Mutating a helical minibinder against carboxylesterase NP from Pelagibacterium

Target sequence: MPGTVVELANRDVLVLDASHDLAAATLANDLIGLVWEHEVEIIAVPAECLPAEVFNLRSGILGEMAQKAANYRVRMAIVGDVSGHMAASKAFRDYVYETNKGLTLWMVPDMAALDVRLGTGPVV

Starting binder, 73 residues: QRRLTYSERIELAPEFVEDLGEEYIEYREAVEAKGDASEEEEETLARRPRQFFSQARILDRMIKRERERLARQ

Predicted starting complex, target first:
């Protein structure tokens, strides 16, 4: 499964290829397994490789991702433009705001934003 | 800087392997109950056993490395 380990803010991050095919039904455990397989702590998932239902809060997928990330000591970042989903749903916008305050699941617009956040995050 | 140590991964790995197994069984049963599996469902079912064995090999490697680390302390 194609991905590249890069260093951001002195941390190893597994960055998935945008063409990576991710199944919604098993998404959270697939990501955890990849992080552990590559012996990193952080996985960056391009928003464009996620099934659309991930961004529908009623699916429960984001909640499951966050819960499992915390349990298995993994940090997940969805990287890309989710502004359309935020404009279409106040609940999603509120969720993004709240989850970005934590340590387990972040939604950031690009890799530069991820780099900045890792460099200034509370784990310092 | 809260990188997961090998000790922590060894402690959590059995739980994760169990979680993978439970997810596979639930998913397989749901697909079987539905009847005709889609292409995506078939890929997911085929991928799961490989992921399970991959994680077991990783756990074995982690245990070996941790024993070596402790022997040097």
């Amino acid at each position: 499964m194609p991905g590249t380990v890069v260093e951001l803010a002195n941390r190893d991050v597994l960055v998935l290829d945008a063409s990576h095919d991710l199944a919604a039904a098993t998404l959270a455990n697939d990501l955890i397994g990849l992080v552990w397989e590559h012996e990193v702590e952080i996985i960056a998932v391009p928003a464009e490789c996620l099934p659309a239902e991930v961004f529908n809060l009623r699916s429960g997928i984001l909640g499951e991702m966050a819960q499992k990330a915390a349990n298995y000591r993994v940090r997940m970042a969805i990287v890309g433009d989710v502004s359309g989903h935020m404009a279409a749903s106040k609940a999603f916008r509120d969720y993004v705001y709240e989850t970005n305050k934590g340590l387990t699941l972040w939604m950031v617009p690009d890799m530069a934003a991820l780099d900045v956040r890792l460099g200034t995050g509370p784990v310092v | 800087q809260r990188r997961l140590t090998y000790s922590e991964r060894i402690e959590l790995a059995p739980e994760f392997v169990e979680d993978l197994g439970e997810e596979y069984i639930e998913y397989r049963e749901a697909v079987e109950a539905k009847g005709d599996a889609s292409e995506e469902e078939e890929e997911t079912l085929a991928r799961r056993p490989r992921q399970f064995f991959s994680q077991a090999r990783i756990l074995d490697r982690m245990i070996k490395r941790e024993r070596e680390r402790l022997a040097r302390q």

The site centred on a helical stretch of the target carrying N29, D30, I32, G33, W36 and E37, with K68 and Y72 alongside. Target loops contributed T26, R73 and the acidic E39 and E41. The binder met this surface with two helices and its N-terminal loop. All structures and binding outcomes here were computed, and none was measured. Each candidate was made from the baseline, the best design up to that point, and compared with it. Mutations always refer to the binder.

1. R9→L, F16→Q and E23→K changed the first helix. R9 had touched target W36, E39 and the V40 backbone, F16 had nestled among target N29, I32, G33, W36 and Y72, and E23 had met target T26 and N29. Once these mutations were made, the predicted interaction was severely undermined, with no reliable placement of the binder. Losing the ring at 16 or the arginine at 9 could explain this, but neither was isolated.

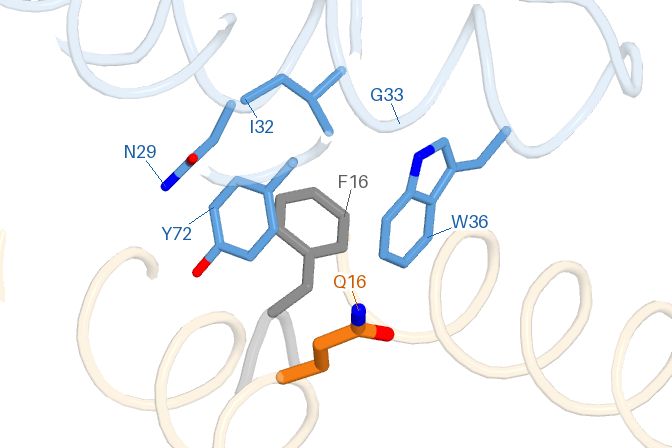
F16→Q overlaid on the baseline pose, with the old side chain gray, the new one orange, and target N29, I32, G33, W36 and Y72 blue. These views use one predicted model apiece and draw its polar contacts as dashes; the discussion ignores those that don't recur across predictions.

2. L12→Y, E29→A and I58→V came next. L12 had lain against target W36 and Y72 and I58 against target E37, while binder E29 had no lasting contact. Predicted affinity after these mutations was greatly reduced, and no dependable pose emerged. Tyrosine may have been too bulky at 12, though the three effects could not be separated.

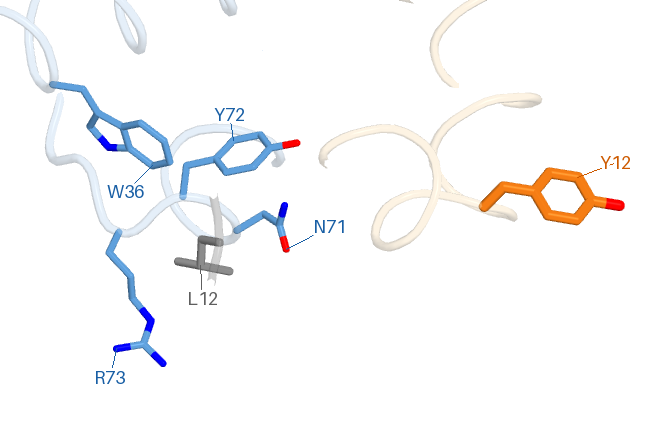
L12→Y overlaid on the baseline pose beside target W36, N71, Y72 and R73.

3. Q55→M replaced a second-helix glutamine that had hydrogen-bonded to the backbone of target G33. With this mutation engineered in, the target was predicted to find the binder a tighter partner, and the candidate became the baseline. M55 rested on target W36, while binder L4 lost its packing against target R73. A flexible nonpolar side chain against the indole ring was probably worth more than the hydrogen bond.

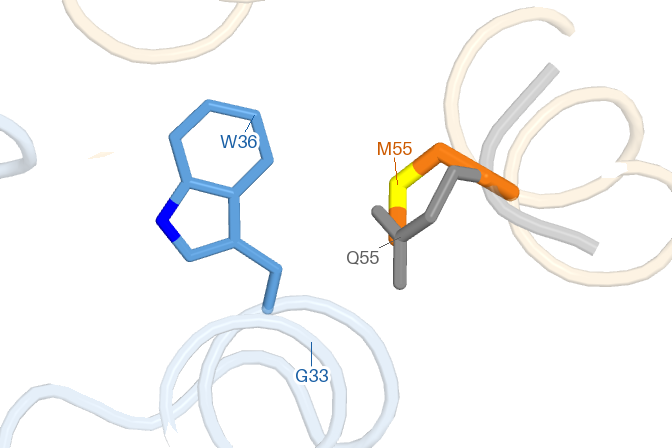
Q55→M with target G33 and W36.

4. R9→S, E15→Q and I58→A altered both helices. R9 had contacted target W36 and the V40 backbone, E15 target N71 and Y72, and I58 target E37. Following these mutations, the binder was expected to bind far less tightly, and its position became uncertain. Shortening the side chains at 9 and 58 plausibly removed useful packing.

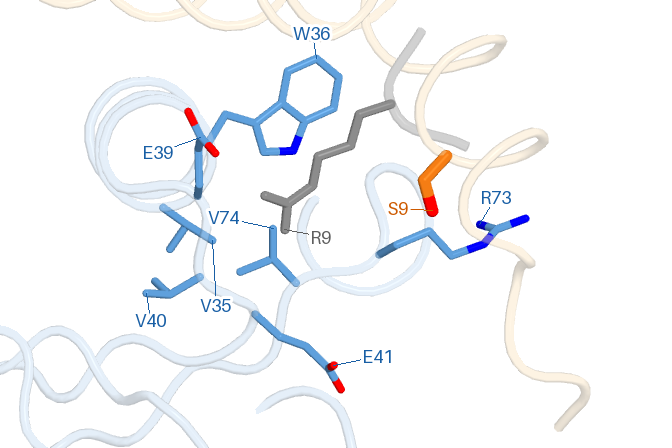
R9→S overlaid on the baseline pose near target W36, E39, V40 and E41.

5. Y6→N, F16→T and I58→D introduced small polar residues. Y6 had hydrogen-bonded to target E39, F16 had covered the patch around target I32, W36 and Y72, and I58 had leaned on target E37. Under these mutations, the modelled interface became much weaker, without a trustworthy pose. Threonine probably left the patch underfilled, and aspartate may have repelled target E37.

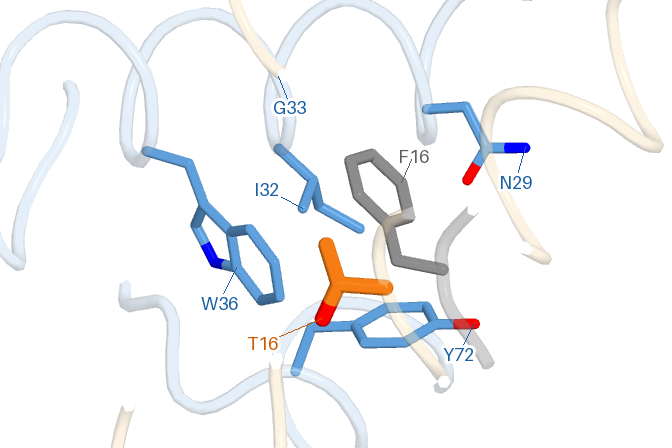
F16→T overlaid on the baseline pose among target N29, I32, G33, W36 and Y72.

6. P14→G, R48→M and S54→T were combined. P14 had made no stable contact, R48 had touched target T26 and formed a salt bridge with target D30, and S54 had hydrogen-bonded to target E37. Our model estimated that the set boosted binding, and all three were carried forward. M48 only grazed target T26, and G14 and T54 held no steady contacts. The binder shifted, so that R9 traded the target's V40 backbone for its E39 backbone and a salt bridge with its E41. Binder L4 regained target R73, while binder Y6 and E8 lost their polar links to target E39 and R73. The gain may have come from this reseating, or from removing a proline from a helix.

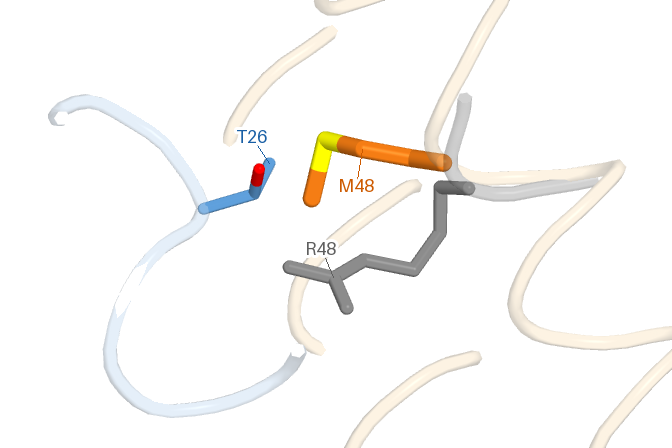
R48→M near target T26, with the earlier binder overlaid on the new pose.

7. Q1→M, A13→L and E18→A changed the N-terminus and first helix. Q1 had brushed target R75, L103, P122 and V124, A13 had sat against target W36, and E18 had no regular partner. Once these mutations were made, the computed interaction was strengthened, and this became the baseline. M1 lay against target R75 and hydrogen-bonded through its backbone to target R11, L13 kept the contact with target W36, and binder M55 reached target E37. Fuller coverage of the tryptophan or the new terminal contacts could have been responsible.

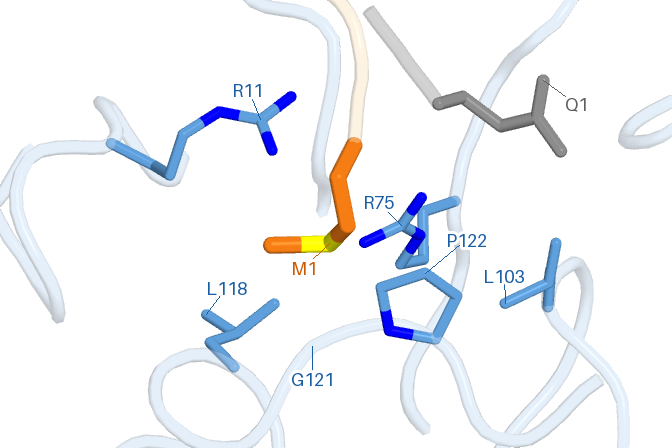
Q1→M with target R11, R75, L103 and P122.

8. L4→V, L12→F and L13→G replaced three leucines. L4 had touched target E41 and R73, L12 target W36, Y72 and R73, and L13 target W36. Predicted affinity after these mutations was sharply reduced. V4 kept the old contacts, but F12 lost target W36 and G13 scarcely reached it. Binder M55 also left target E37, while Q51 gained a hydrogen bond to target D30. Uncovering the tryptophan was a likely cause, perhaps compounded by glycine loosening the helix.

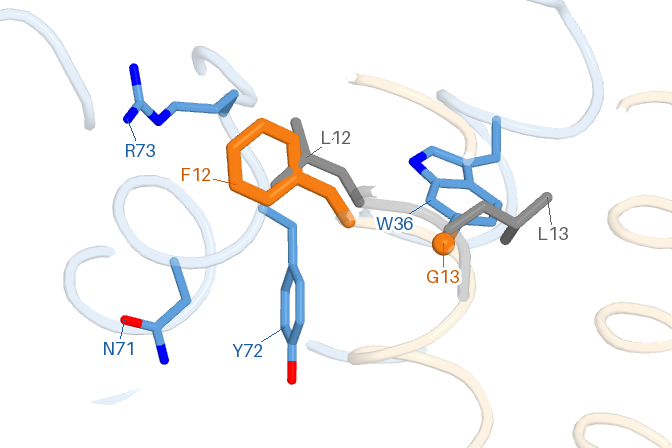
L12→F and L13→G with target W36, N71, Y72 and R73.

9. Q51→L and M62→F changed the second helix. Q51 had touched target N29 and hydrogen-bonded to its backbone, whereas M62 had no persistent contact. With this pair engineered in, the target was predicted to find the binder a tighter partner, and both were kept. L51 stayed against target N29, F62 lay on target E39, and binder R61 gained a salt bridge to that glutamate. Binder R47 and M55 lost packing with target T26 and E37, respectively. Added nonpolar coverage probably helped, though neither mutation could be credited alone.

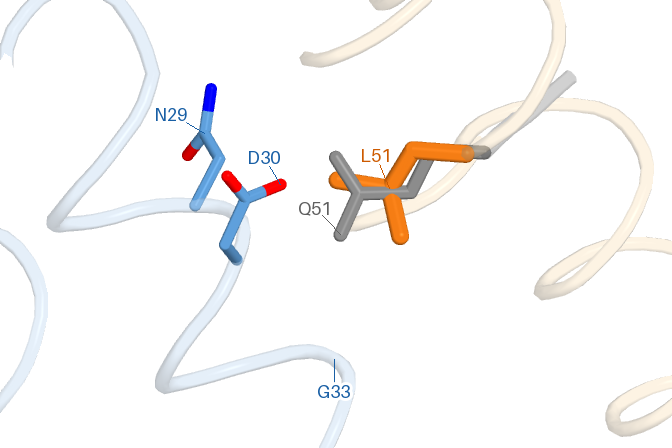
Q51→L with target N29, D30 and G33.

10. R9→S was paired with D36→G. R9 had stretched along target W36 and formed a salt bridge with target E41, while binder D36 sat in a loop without lasting target contact. Following these mutations, the binder was expected to bind much less tightly, and it could not be placed reliably. The lost arginine was the likelier cause, although glycine could also have unsettled the loop.

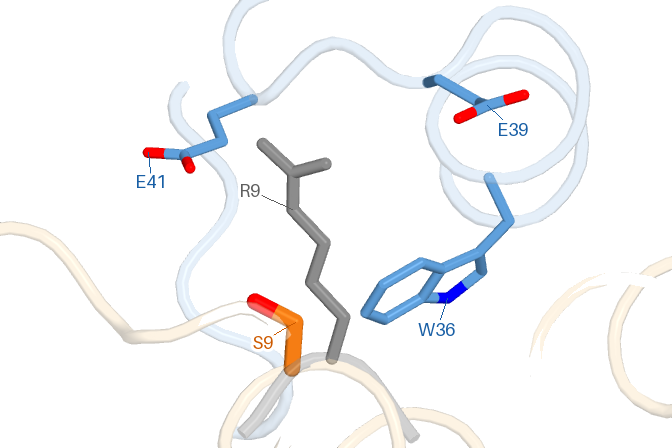
R9→S overlaid on the baseline pose beside target W36, E39 and E41.

11. R9→S was then made alone, removing the same side chain from target W36 and E41. Under this mutation, the modelled interface became far weaker, again with no credible pose. Serine at 9 was therefore sufficient for a large predicted loss, presumably because it had neither the length to cover the tryptophan well nor the charge to pair with the glutamate.

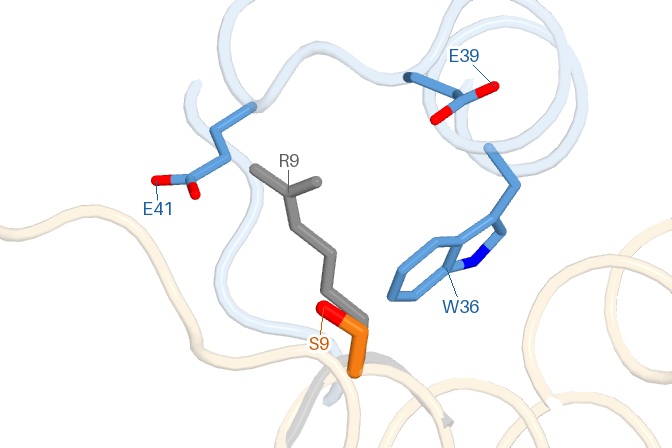
R9→S alone, overlaid on the baseline pose with target W36, E39 and E41.

12. I58→V trimmed a methyl group from a residue resting on target E37. Our model estimated that it left binding about the same, so the baseline kept isoleucine. V58 still met target E37, and binder M1, R61 and F62 picked up contacts with target R11, E37 and W36, respectively, to no clear benefit. This tolerance suggested that valine had not been the main problem in candidate 2.

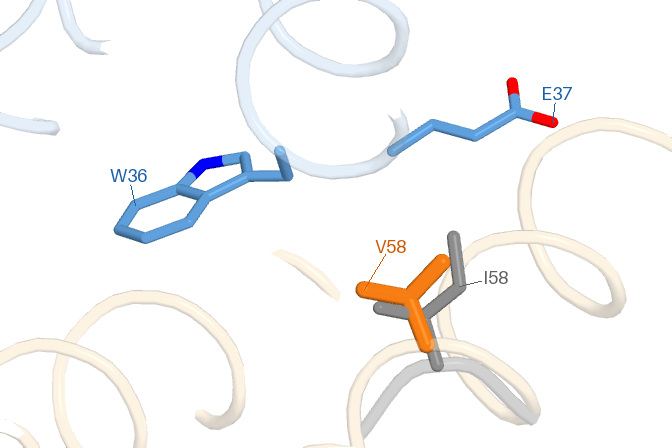
I58→V with target W36 and E37.

13. R9→S and L51→N replaced the arginine that met target W36 and E41 and the leucine on target N29. Once both were made, the predicted interaction was undermined. S9 still touched target W36 but lacked the salt bridge, and N51 hydrogen-bonded to target D30. Binder L12 lost target Y72, while R47 and F62 gained packing with target T26 and W36. The loss was milder than with R9→S alone, so N51 may have partly compensated.

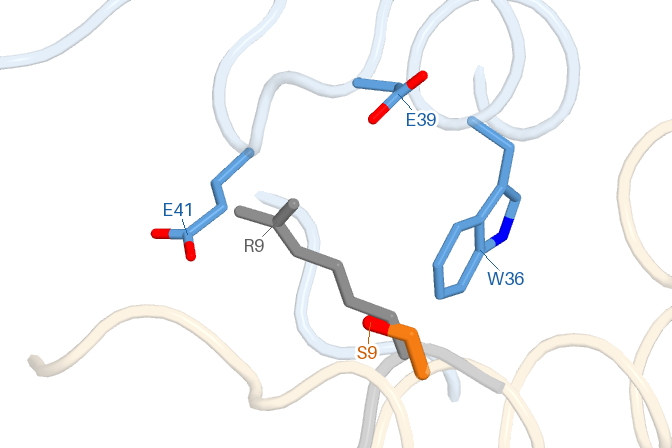
R9→S with target W36, E39 and E41.

14. M1→Q, A18→P and I58→V were tried together. In this baseline M1 had only skimmed target R11, R75, L103 and V124, A18 had no stable contact, and I58 lay on target E37. Computed affinity after these mutations was greatly reduced, and the pose was unresolved. Since valine had been tolerated and M1 was loosely engaged, proline disrupting the first helix was the most plausible explanation.

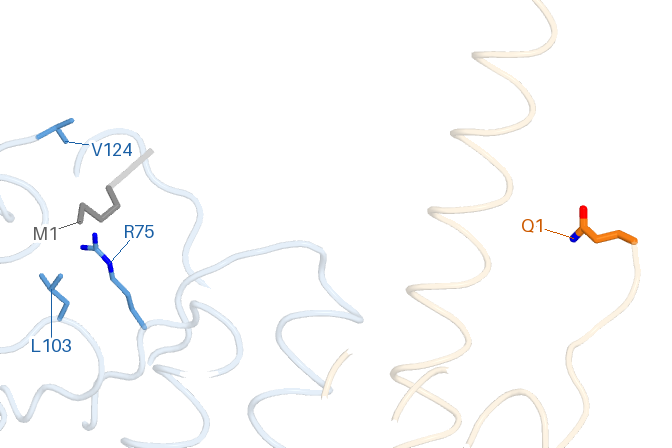
M1→Q overlaid on the baseline pose near target R75, L103 and V124.

15. S7→A and E22→R changed first-helix residues that had no steady hold on the target. With these engineered in, the target was predicted to find the binder an essentially unchanged partner, and neither was adopted. The new side chains also stayed out of the interface, which probably explained why even a charge reversal mattered little.

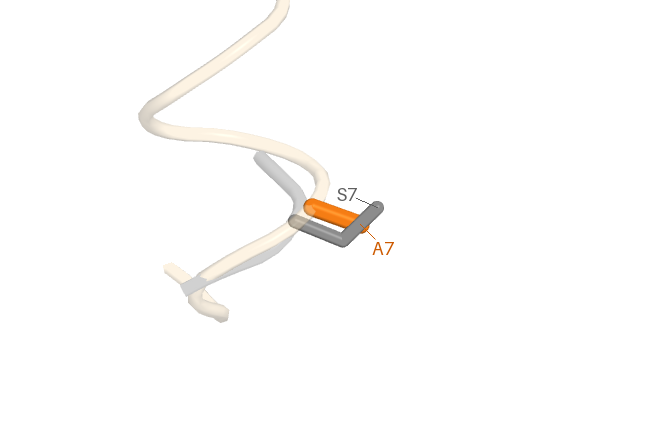
S7→A, with no target residue near enough to draw.

16. R9→S and E42→R removed the arginine facing target W36 and E41 and added one at a second-helix position without lasting contact. Following these mutations, the binder was expected to bind far less tightly, and no reliable pose was found. Positive charge placed elsewhere apparently could not stand in for R9.

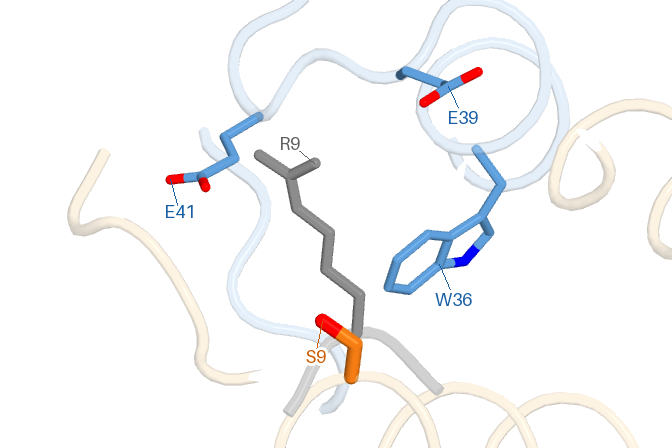
R9→S overlaid on the baseline pose next to target W36, E39 and E41.

The best design overall was candidate 9, carrying Q1→M, A13→L, P14→G, E18→A, R48→M, Q51→L, S54→T, Q55→M and M62→F. It was predicted to bind far better than the starting binder, and its interface was modelled with confidence.

Final sequence: MRRLTYSERIELLGEFVADLGEEYIEYREAVEAKGDASEEEEETLARMPRLFFTMARILDRFIKRERERLARQ

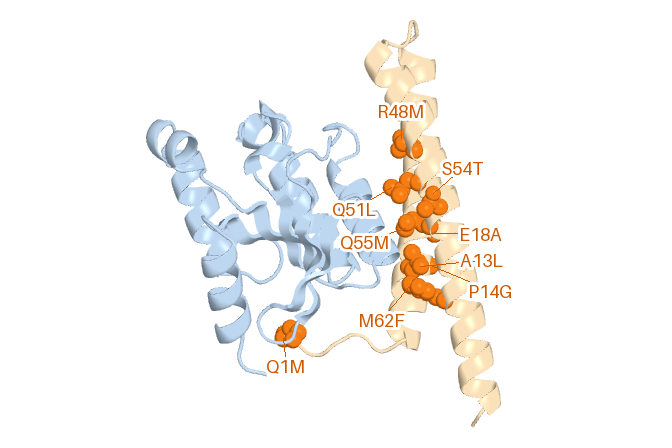
The final complex, with the target pale blue, the binder pale orange and side chains that differ from the start as orange spheres.

The predictions favored a binder that surrounded target W36 with nonpolar side chains: leucines at 12 and 13, phenylalanine at 16 and methionine at 55, the last being the only gain traced to a single mutation. They also favored a long, positive side chain at 9, where arginine both lay along target W36 and paired with target E41. Leucine at 51 and phenylalanine at 62, on target N29 and E39, helped as a pair, and position 58 accepted isoleucine or valine against target E37.

Polar contacts lined the modelled rim, although none of these was tested singly. Binder D19 met target Y72, E23 met target N29 and K68, R47 met target T26 and D30, and R61 and R65 paired with target E39.

The clearest thing to avoid was serine at 9, which lowered predicted binding in every candidate that carried it. On the weaker evidence of combined mutations, the predictions also disfavored polar residues at 16, aromatic rings at 12, glycine at 13, proline at 18 and an acidic side chain at 58.